# Side-chain swaps in a nanobody against FbpA

The target is Fur-regulated basic protein FbpA from Bacillales, or possibly one domain of it.

Target sequence: MYKLTNAQQLLLFQLSKPYHDGEKHHPKDAYNTRTVESLVKLKLIEEYHYNRFLHGAIRLTDEGKRTLMDL

Starting nanobody, numbered sequentially along the chain: QVQLQESGGGLVQAGGSLRLSCKASGITSNISIMTWYRQAPGKERELVALIYRNGNTLTVDSVKGRFTISRDNVQNTVYLEMNNLKPEDTAVYYCNALSSSDFRHYWGQGTQVTVSS

Predicted complex (target, then binder):
Amino acid sequence: MYKLTNAQQLLLFQLSKPYHDGEKHHPKDAYNTRTVESLVKLKLIEEYHYNRFLHGAIRLTDEGKRTLMDL
Amino acid sequence: QVQLQESGGGLVQAGGSLRLSCKASGITSNISIMTWYRQAPGKERELVALIYRNGNTLTVDSVKGRFTISRDNVQNTVYLEMNNLKPEDTAVYYCNALSSSDFRHYWGQGTQVTVSS
Repeated sequence: MYKLTNAQQLLLFQLSKPYHDGEKHHPKDAYNTRTVESLVKLKLIEEYHYNRFLHGAIRLTDEGKRTLMDL
Repeated sequence: QVQLQESGGGLVQAGGSLRLSCKASGITSNISIMTWYRQAPGKERELVALIYRNGNTLTVDSVKGRFTISRDNVQNTVYLEMNNLKPEDTAVYYCNALSSSDFRHYWGQGTQVTVSS
């Protein structure tokens, strides 16, 4: 069980649904850098290449999904 | 298979109060997070409040102190108590549930809230 801040919990929740209509992938740049980095370090989210985003995309890992649902 | 039905919307004068309800039915044993969104005419749908399975809540700054989200896990119902309503709160309010069984979001059809000045 992780002790997560409200910002971390909100980011996990936001990644559980598409970024918006017409784009399911979440740009890394759309979110607070510290929050993204902290969740990557915890292995609750991961970065990946997506050709429409200059600095990559982020998504929940399997552990991130489990963590969100247990909150 | 989760179905959501909102109720409790209506017309109210500024300063008034409303209580929205959202009843979940279908395969409800695995509902995790329940959320209220709203969408005003010509605007994008926006998060208003959410409540986690453990009962912790998050409420956006624009409604903090005025709106309260709560849930009844026995009745699979989430509530949004709205106090000190303002014309800018006028919107269709949507209920959302995240189901852990398929990791999908389910949406209600919405309930109109209109706040007159």

All structures and binding outcomes here are computed predictions, and none has been measured.

## Serine in place of Asn54, alanine in place of Ser100

The binder's Asn54, in CDR2, packs against target Leu71 and shares a backbone hydrogen bond with it. Ser100, in CDR3, touches target Met69. These swaps are predicted to leave the binder holding the target more tightly, and the candidate becomes the running best.

Ser54 keeps only the backbone bond, while Ala100 still meets Met69. Alanine may suit that greasy neighbor, but neither swap is tested alone here.

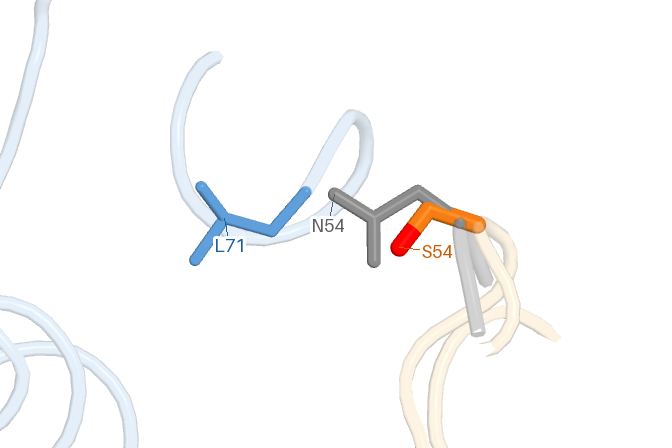
Serine in place of Asn54 near target Leu71, with the old side chain gray, the new one orange and target residues blue. Only one of the repeated predictions is pictured each time, with dashes for its possible hydrogen bonds; the description keeps to bonds found in a majority of the models.

## Arginine in place of Ser32, tyrosine in place of Leu50, glutamine in place of Ser54, phenylalanine in place of Ala100

Ser32 in CDR1 hydrogen-bonds to the backbone of target Met69, which Ala100 also touches. In CDR2, Leu50 meets target Phe13 and Ser54 bonds to Leu71. It would seem that predicted affinity ends up far lower.

No reliable bound arrangement emerges. Every replacement is larger, so crowding is plausible, though no single culprit can be named.

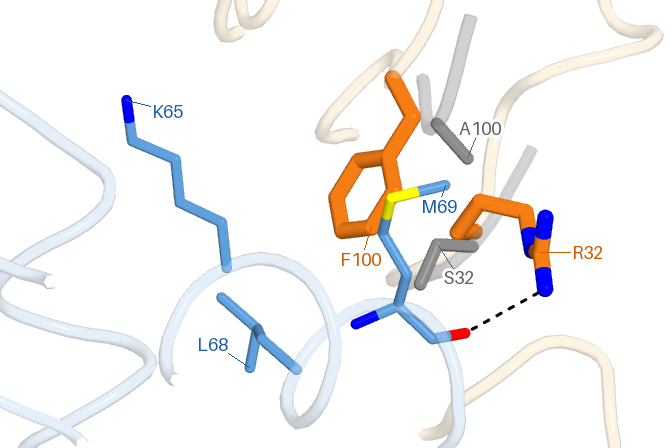
Arginine in place of Ser32 and phenylalanine in place of Ala100, with target Lys65, Leu68 and Met69.

## Methionine in place of Leu50, phenylalanine in place of Tyr52

Leu50 rests on target Phe13, and its CDR2 neighbor Tyr52 on Gln9 and Leu71. This variant probably binds about as strongly in the model, so the running best stands.

Met50 still covers Phe13, and Phe52 keeps Leu71 but loses Gln9. Similar hydrophobic side chains appear to do much the same job.

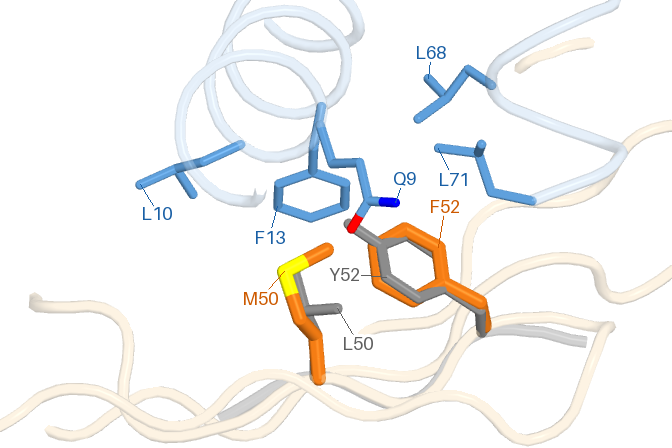
Methionine in place of Leu50 and phenylalanine in place of Tyr52, with target Gln9, Phe13 and Leu71.

## Phenylalanine in place of His105

His105 in CDR3 lies against target Phe13, Ser16 and Lys17, and hydrogen-bonds to Ser16, including its backbone. The predicted result is a regression from the running best.

Phe105 touches the same residues but cannot make those bonds. That suggests histidine's polar nitrogens matter as well as its flat shape.

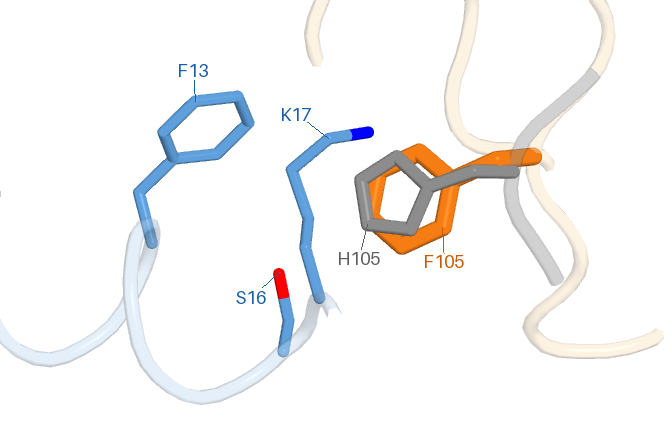
Phenylalanine in place of His105, with target Phe13, Ser16 and Lys17.

## Valine in place of Ser32

Ser32 touches target Met69 and bonds to its backbone. The swap is expected to leave binding about as tight, and is not kept.

Val32 retains the packing without the hydrogen bond, so that bond looks dispensable.

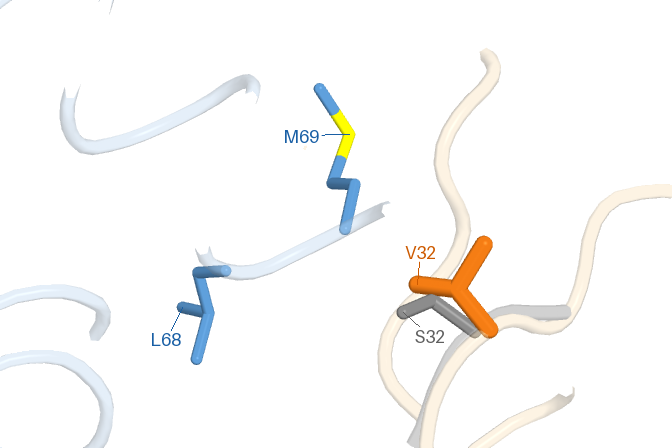
Valine in place of Ser32, with target Leu68 and Met69.

## Threonine in place of Ile31

Ile31 in CDR1 has no lasting contact with the target. Predicted affinity comes out higher, making this the running best.

Thr31 makes no steady contact either, but target Met69 changes partners. It leaves the binder's Ser32 and Ala100 for Ile33 and Arg53, the latter also bonding to its backbone. The benefit may come indirectly, from the loops settling differently.

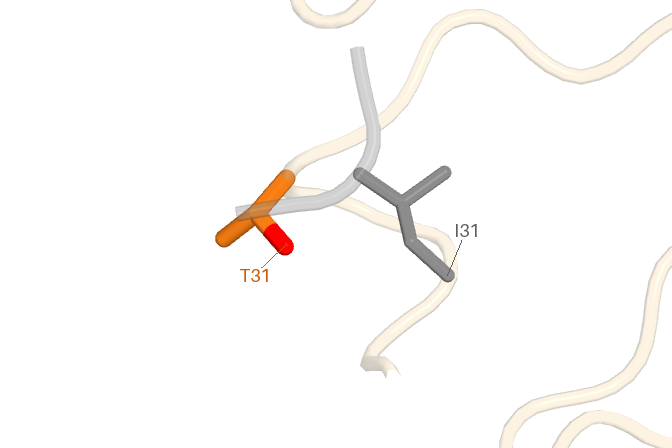
Threonine in place of Ile31, with no target residue close enough to draw.

## Glutamate in place of Phe103, leucine in place of His105

Phe103 in CDR3 spans target Ser16, Leu60, Lys65, Leu68 and Met69, while His105 holds Phe13, Ser16 and Lys17. This variant is predicted to bind far less strongly.

Glu103 only grazes Lys65, and Leu105 keeps just Lys17. Putting a charge on a largely hydrophobic patch while removing the Ser16 bonds probably undoes much of CDR3's grip.

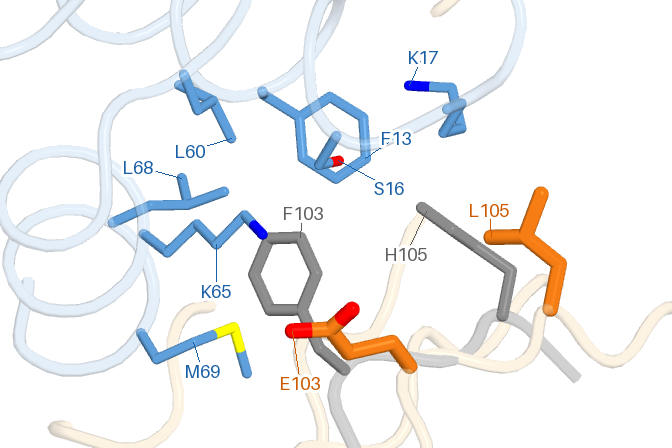
Glutamate in place of Phe103 and leucine in place of His105, with target Ser16, Lys17, Lys65 and Leu68.

## Phenylalanine in place of Ser29, alanine in place of Ser32, phenylalanine in place of Tyr52, lysine in place of Arg53

Neither CDR1 serine now touches the target steadily. Tyr52 packs on target Gln9 and Leu71 and hydrogen-bonds to Gln9. Arg53, in CDR2, contacts Met69 and forms a salt bridge with Asp70. The model shows an improvement on the running best, and all four swaps carry forward.

Phe29 and Ala32 make no steady contact, and Phe52 keeps the packing without the bond. Lys53 trades Met69 for a backbone bond to Leu71, retaining the salt bridge. The binder's Leu58 gains target Asn6, Gln9 and Leu10. CDR2 may sit more snugly, but no one swap can take the credit.

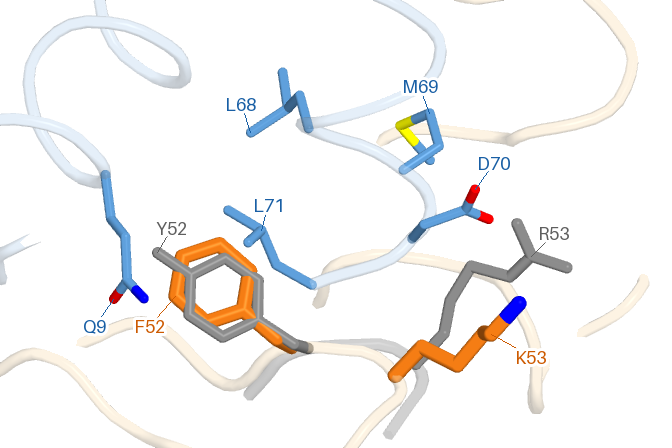
Phenylalanine in place of Tyr52 and lysine in place of Arg53, with target Gln9, Asp70 and Leu71.

## Tryptophan in place of Leu58, phenylalanine in place of His105

Leu58 in CDR2 lies along the target helix at Asn6, Gln9 and Leu10, and His105 bonds to Ser16. The pair is predicted to leave binding less tight.

Trp58 reaches only Leu10, and Phe105 shifts to Lys17 and Pro18. Phe105 was already unfavorable alone, so tryptophan's share is unclear.

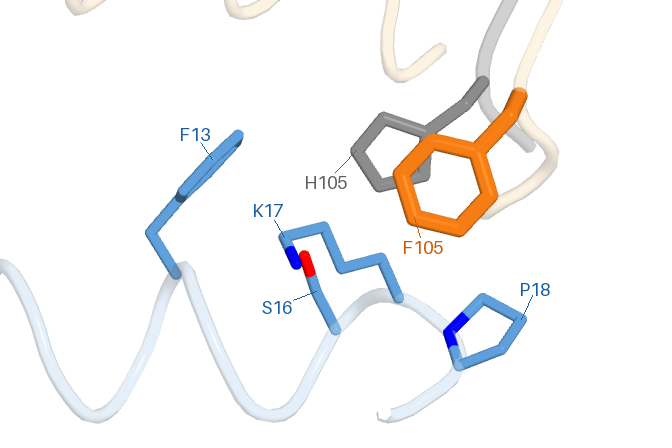
Phenylalanine in place of His105, with target Phe13, Ser16, Lys17 and Pro18.

## Arginine in place of Ser99, methionine in place of Phe103

Ser99 in CDR3 just brushes target Met69, while Phe103 covers the patch around Leu68. Computed affinity stays about where it was, and the running best is unchanged.

Arg99 remains peripheral, and Met103 touches only Lys65 and Met69. The contacts do not explain why this costs so little, though a long hydrophobic chain may be an adequate substitute.

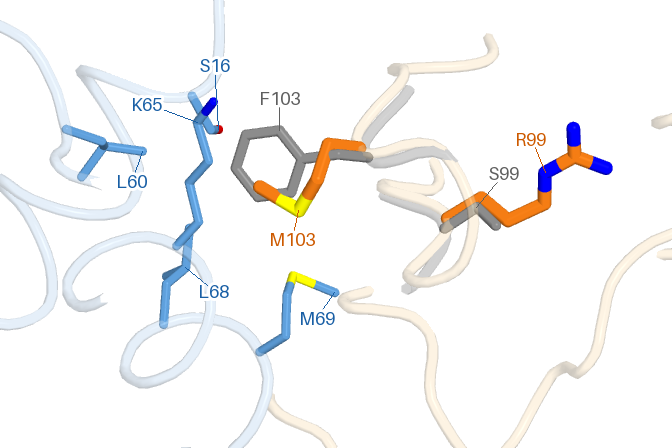
Arginine in place of Ser99 and methionine in place of Phe103, with target Lys65, Leu68 and Met69.

## Valine in place of Ile33, aspartate in place of Leu98

Ile33 in CDR1 bridges target Phe13, Leu68 and Met69, and Leu98 in CDR3 touches Met69. This variant is expected to bind far less strongly.

Val33 reaches only Phe13. Asp98 forms a salt bridge with target Lys17, but the binder's framework Tyr37 loses that lysine, and Phe103 loses Ser16 and Leu60. The ion pair apparently cannot repay the lost packing.

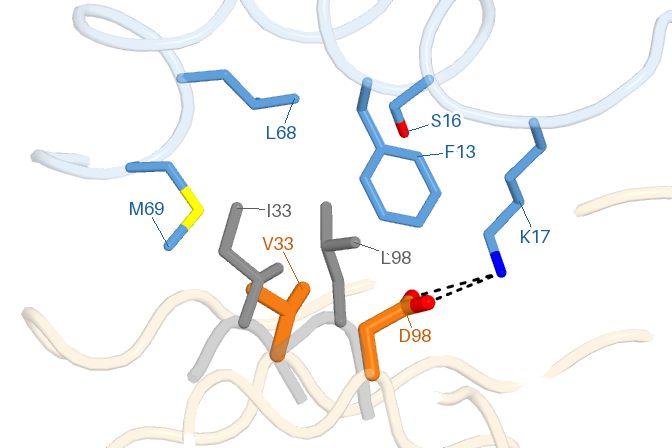
Valine in place of Ile33 and aspartate in place of Leu98, with target Phe13, Lys17, Leu68 and Met69.

## Serine in place of Ala100

Ala100 now only skims target Met69. The prediction is essentially no change from the running best, so alanine stays.

Ser100 is equally marginal. This hints that position 54 drove the first candidate's gain, although the surroundings have since changed.

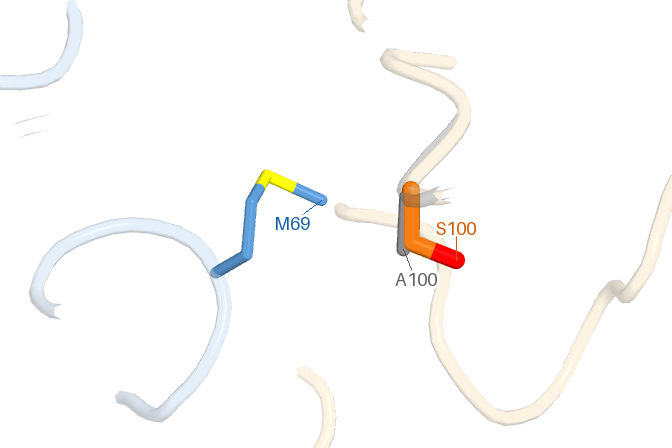
Serine in place of Ala100, with target Met69.

## Serine in place of Asn30, arginine in place of Lys53

Asn30 in CDR1 has no steady target contact. Lys53 pairs with target Asp70 and bonds to Leu71 through the backbone. Modelled binding remains about as tight, and neither swap is kept.

Ser30 also stays clear. Arg53 loses the backbone bond but packs on Asp70 and preserves the salt bridge, which may be what counts.

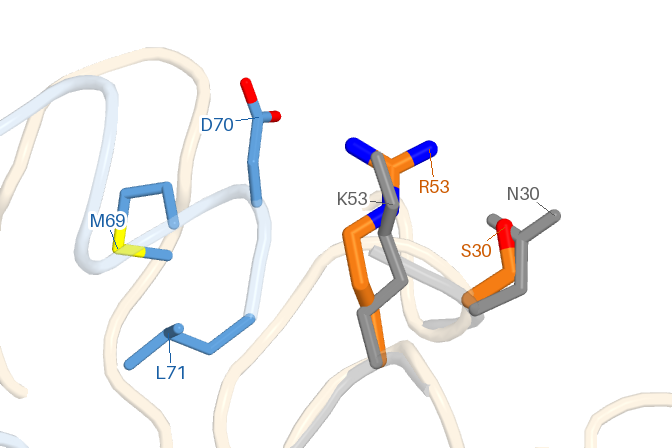
Serine in place of Asn30 and arginine in place of Lys53, with target Asp70 and Leu71.

## Arginine in place of Lys53

This candidate changes only the lysine that holds target Asp70 and Leu71. Predicted affinity seems to stay level, and lysine remains.

Arg53 keeps both interactions and adds packing on Asp70. Either positive side chain appears to serve.

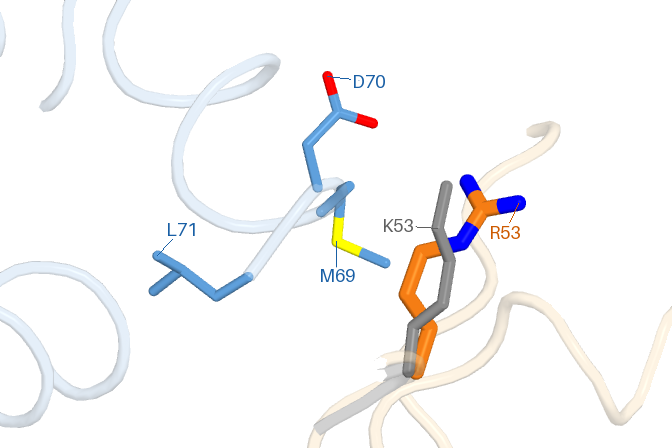
Arginine in place of Lys53, with target Met69, Asp70 and Leu71.

## Serine in place of Thr35, arginine in place of Ser54, proline in place of Leu58, leucine in place of Phe103

Thr35 in CDR1 touches target Phe13, and Ser54 bonds to Leu71. Leu58 lines Asn6, Gln9 and Leu10, while Phe103 covers the Leu68 patch. The variant is predicted to bind less strongly.

Ser35 keeps Phe13, and Arg54 adds a salt bridge and hydrogen bond to Asp70. However, Pro58 retains only Asn6, and Leu103 only Lys65 and Met69. Lost packing may outweigh the polar gains, though Met103 was tolerated with those same contacts.

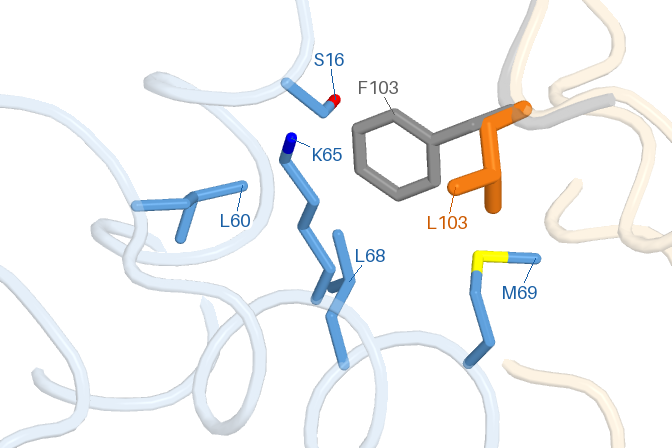
Leucine in place of Phe103, with target Leu60, Lys65, Leu68 and Met69.

## Phenylalanine in place of Leu98, arginine in place of Ala100

Leu98 rests on target Met69, which Ala100 hardly reaches. The computed outcome is a step back from the running best.

Phe98 adds Ser16 and Leu68, and Arg100 bonds to Met69's backbone and pairs with Asp70. Meanwhile the binder's Phe103 loses Ser16, Leu60 and Leu68. The newcomers seem to displace a neighbor that already fitted well.

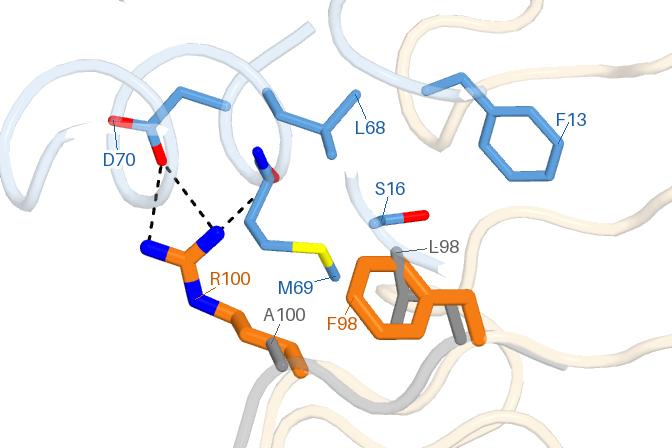
Phenylalanine in place of Leu98 and arginine in place of Ala100, with target Ser16, Leu68, Met69 and Asp70.

## Aspartate in place of Leu98

Leu98, which packs on target Met69, now changes alone. The swap is predicted to loosen binding.

Asp98 again pairs with target Lys17, while the binder's Tyr37 and Phe103 lose the same contacts as before. The drop is smaller than with Val33 included, suggesting that Ile33's extra reach matters too.

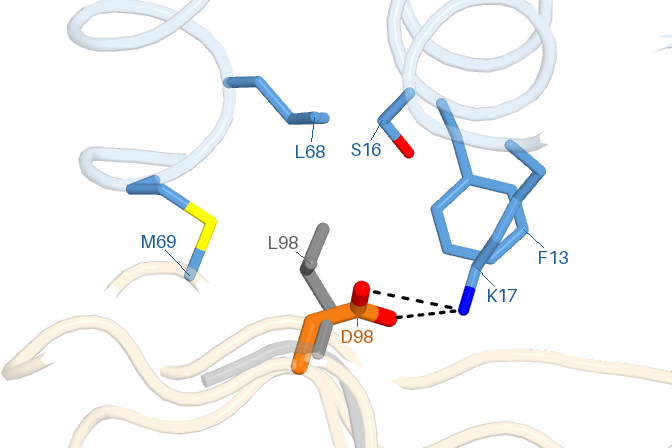
Aspartate in place of Leu98, with target Lys17, Leu68 and Met69.

## Alanine in place of Phe103

Phe103 reaches from target Ser16 and Leu60 across to Lys65, Leu68 and Met69. Expected affinity is lower with this swap.

Ala103 makes no steady contact. A methyl group is presumably too short to cover the patch.

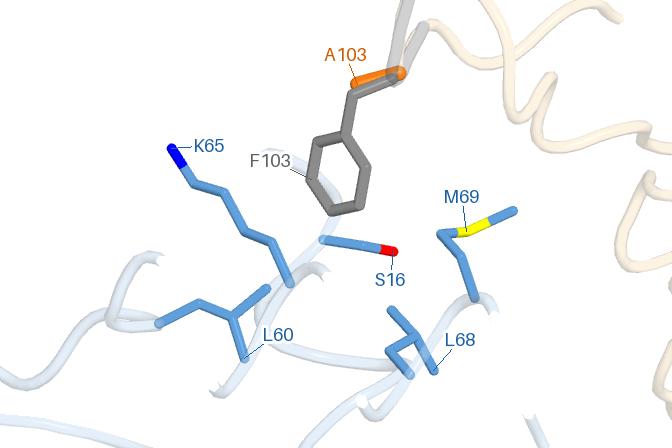
Alanine in place of Phe103, with target Ser16, Leu60, Lys65, Leu68 and Met69.

## Glutamine in place of Ala100

Ala100 sits at the fringe of target Met69. This variant is modelled to bind about as strongly, so it is not adopted.

Gln100 does pack on Met69, but extra contact at this edge appears to be worth little.

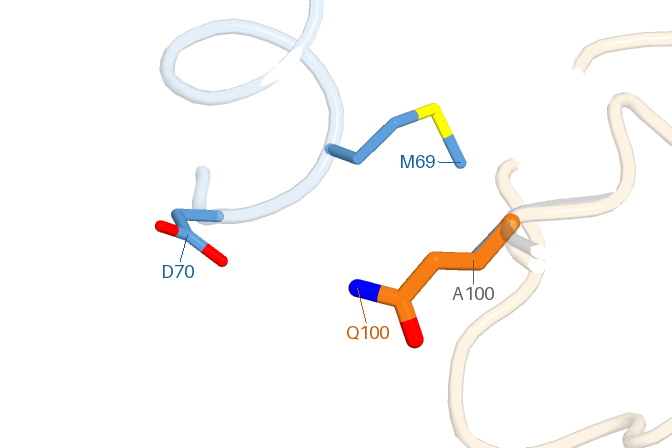
Glutamine in place of Ala100, with target Met69 and Asp70.

## What this target wants from a binder

The best design overall carries Phe29, Thr31, Ala32, Phe52, Lys53, Ser54 and Ala100. It is predicted to bind far better than the start, with a confidently modelled interface.

Final sequence: QVQLQESGGGLVQAGGSLRLSCKASGITFNTAIMTWYRQAPGKERELVALIFKSGNTLTVDSVKGRFTISRDNVQNTVYLEMNNLKPEDTAVYYCNALSASDFRHYWGQGTQVTVSS

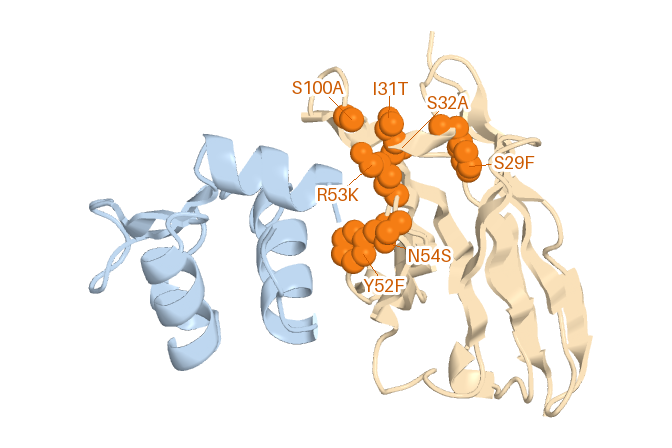
The final complex, with the target pale blue, the binder pale orange and side chains that differ from the start as orange spheres.

The predictions favor hydrophobic cover over target Phe13, Leu68 and Met69. The binder supplies it through Ile33, Leu50, Leu98 and a large nonpolar residue at 103, where phenylalanine reaches widest and methionine seems tolerated. They also favor histidine at binder position 105, where it can hydrogen-bond to target Ser16.

In CDR2, the favored arrangement has an aromatic ring at 52 against target Leu71, lysine or arginine at 53 for Asp70, serine at 54, and leucine at 58 along Gln9 and Leu10. Threonine is preferred to isoleucine at 31 despite making no steady contact, while 32 and 100 accept modest changes.

The predictions argue against shrinking 103 to alanine, putting acidic residues into the hydrophobic contacts, and enlarging several interface residues at once. New salt bridges do not appear to pay when existing packing is lost along the way.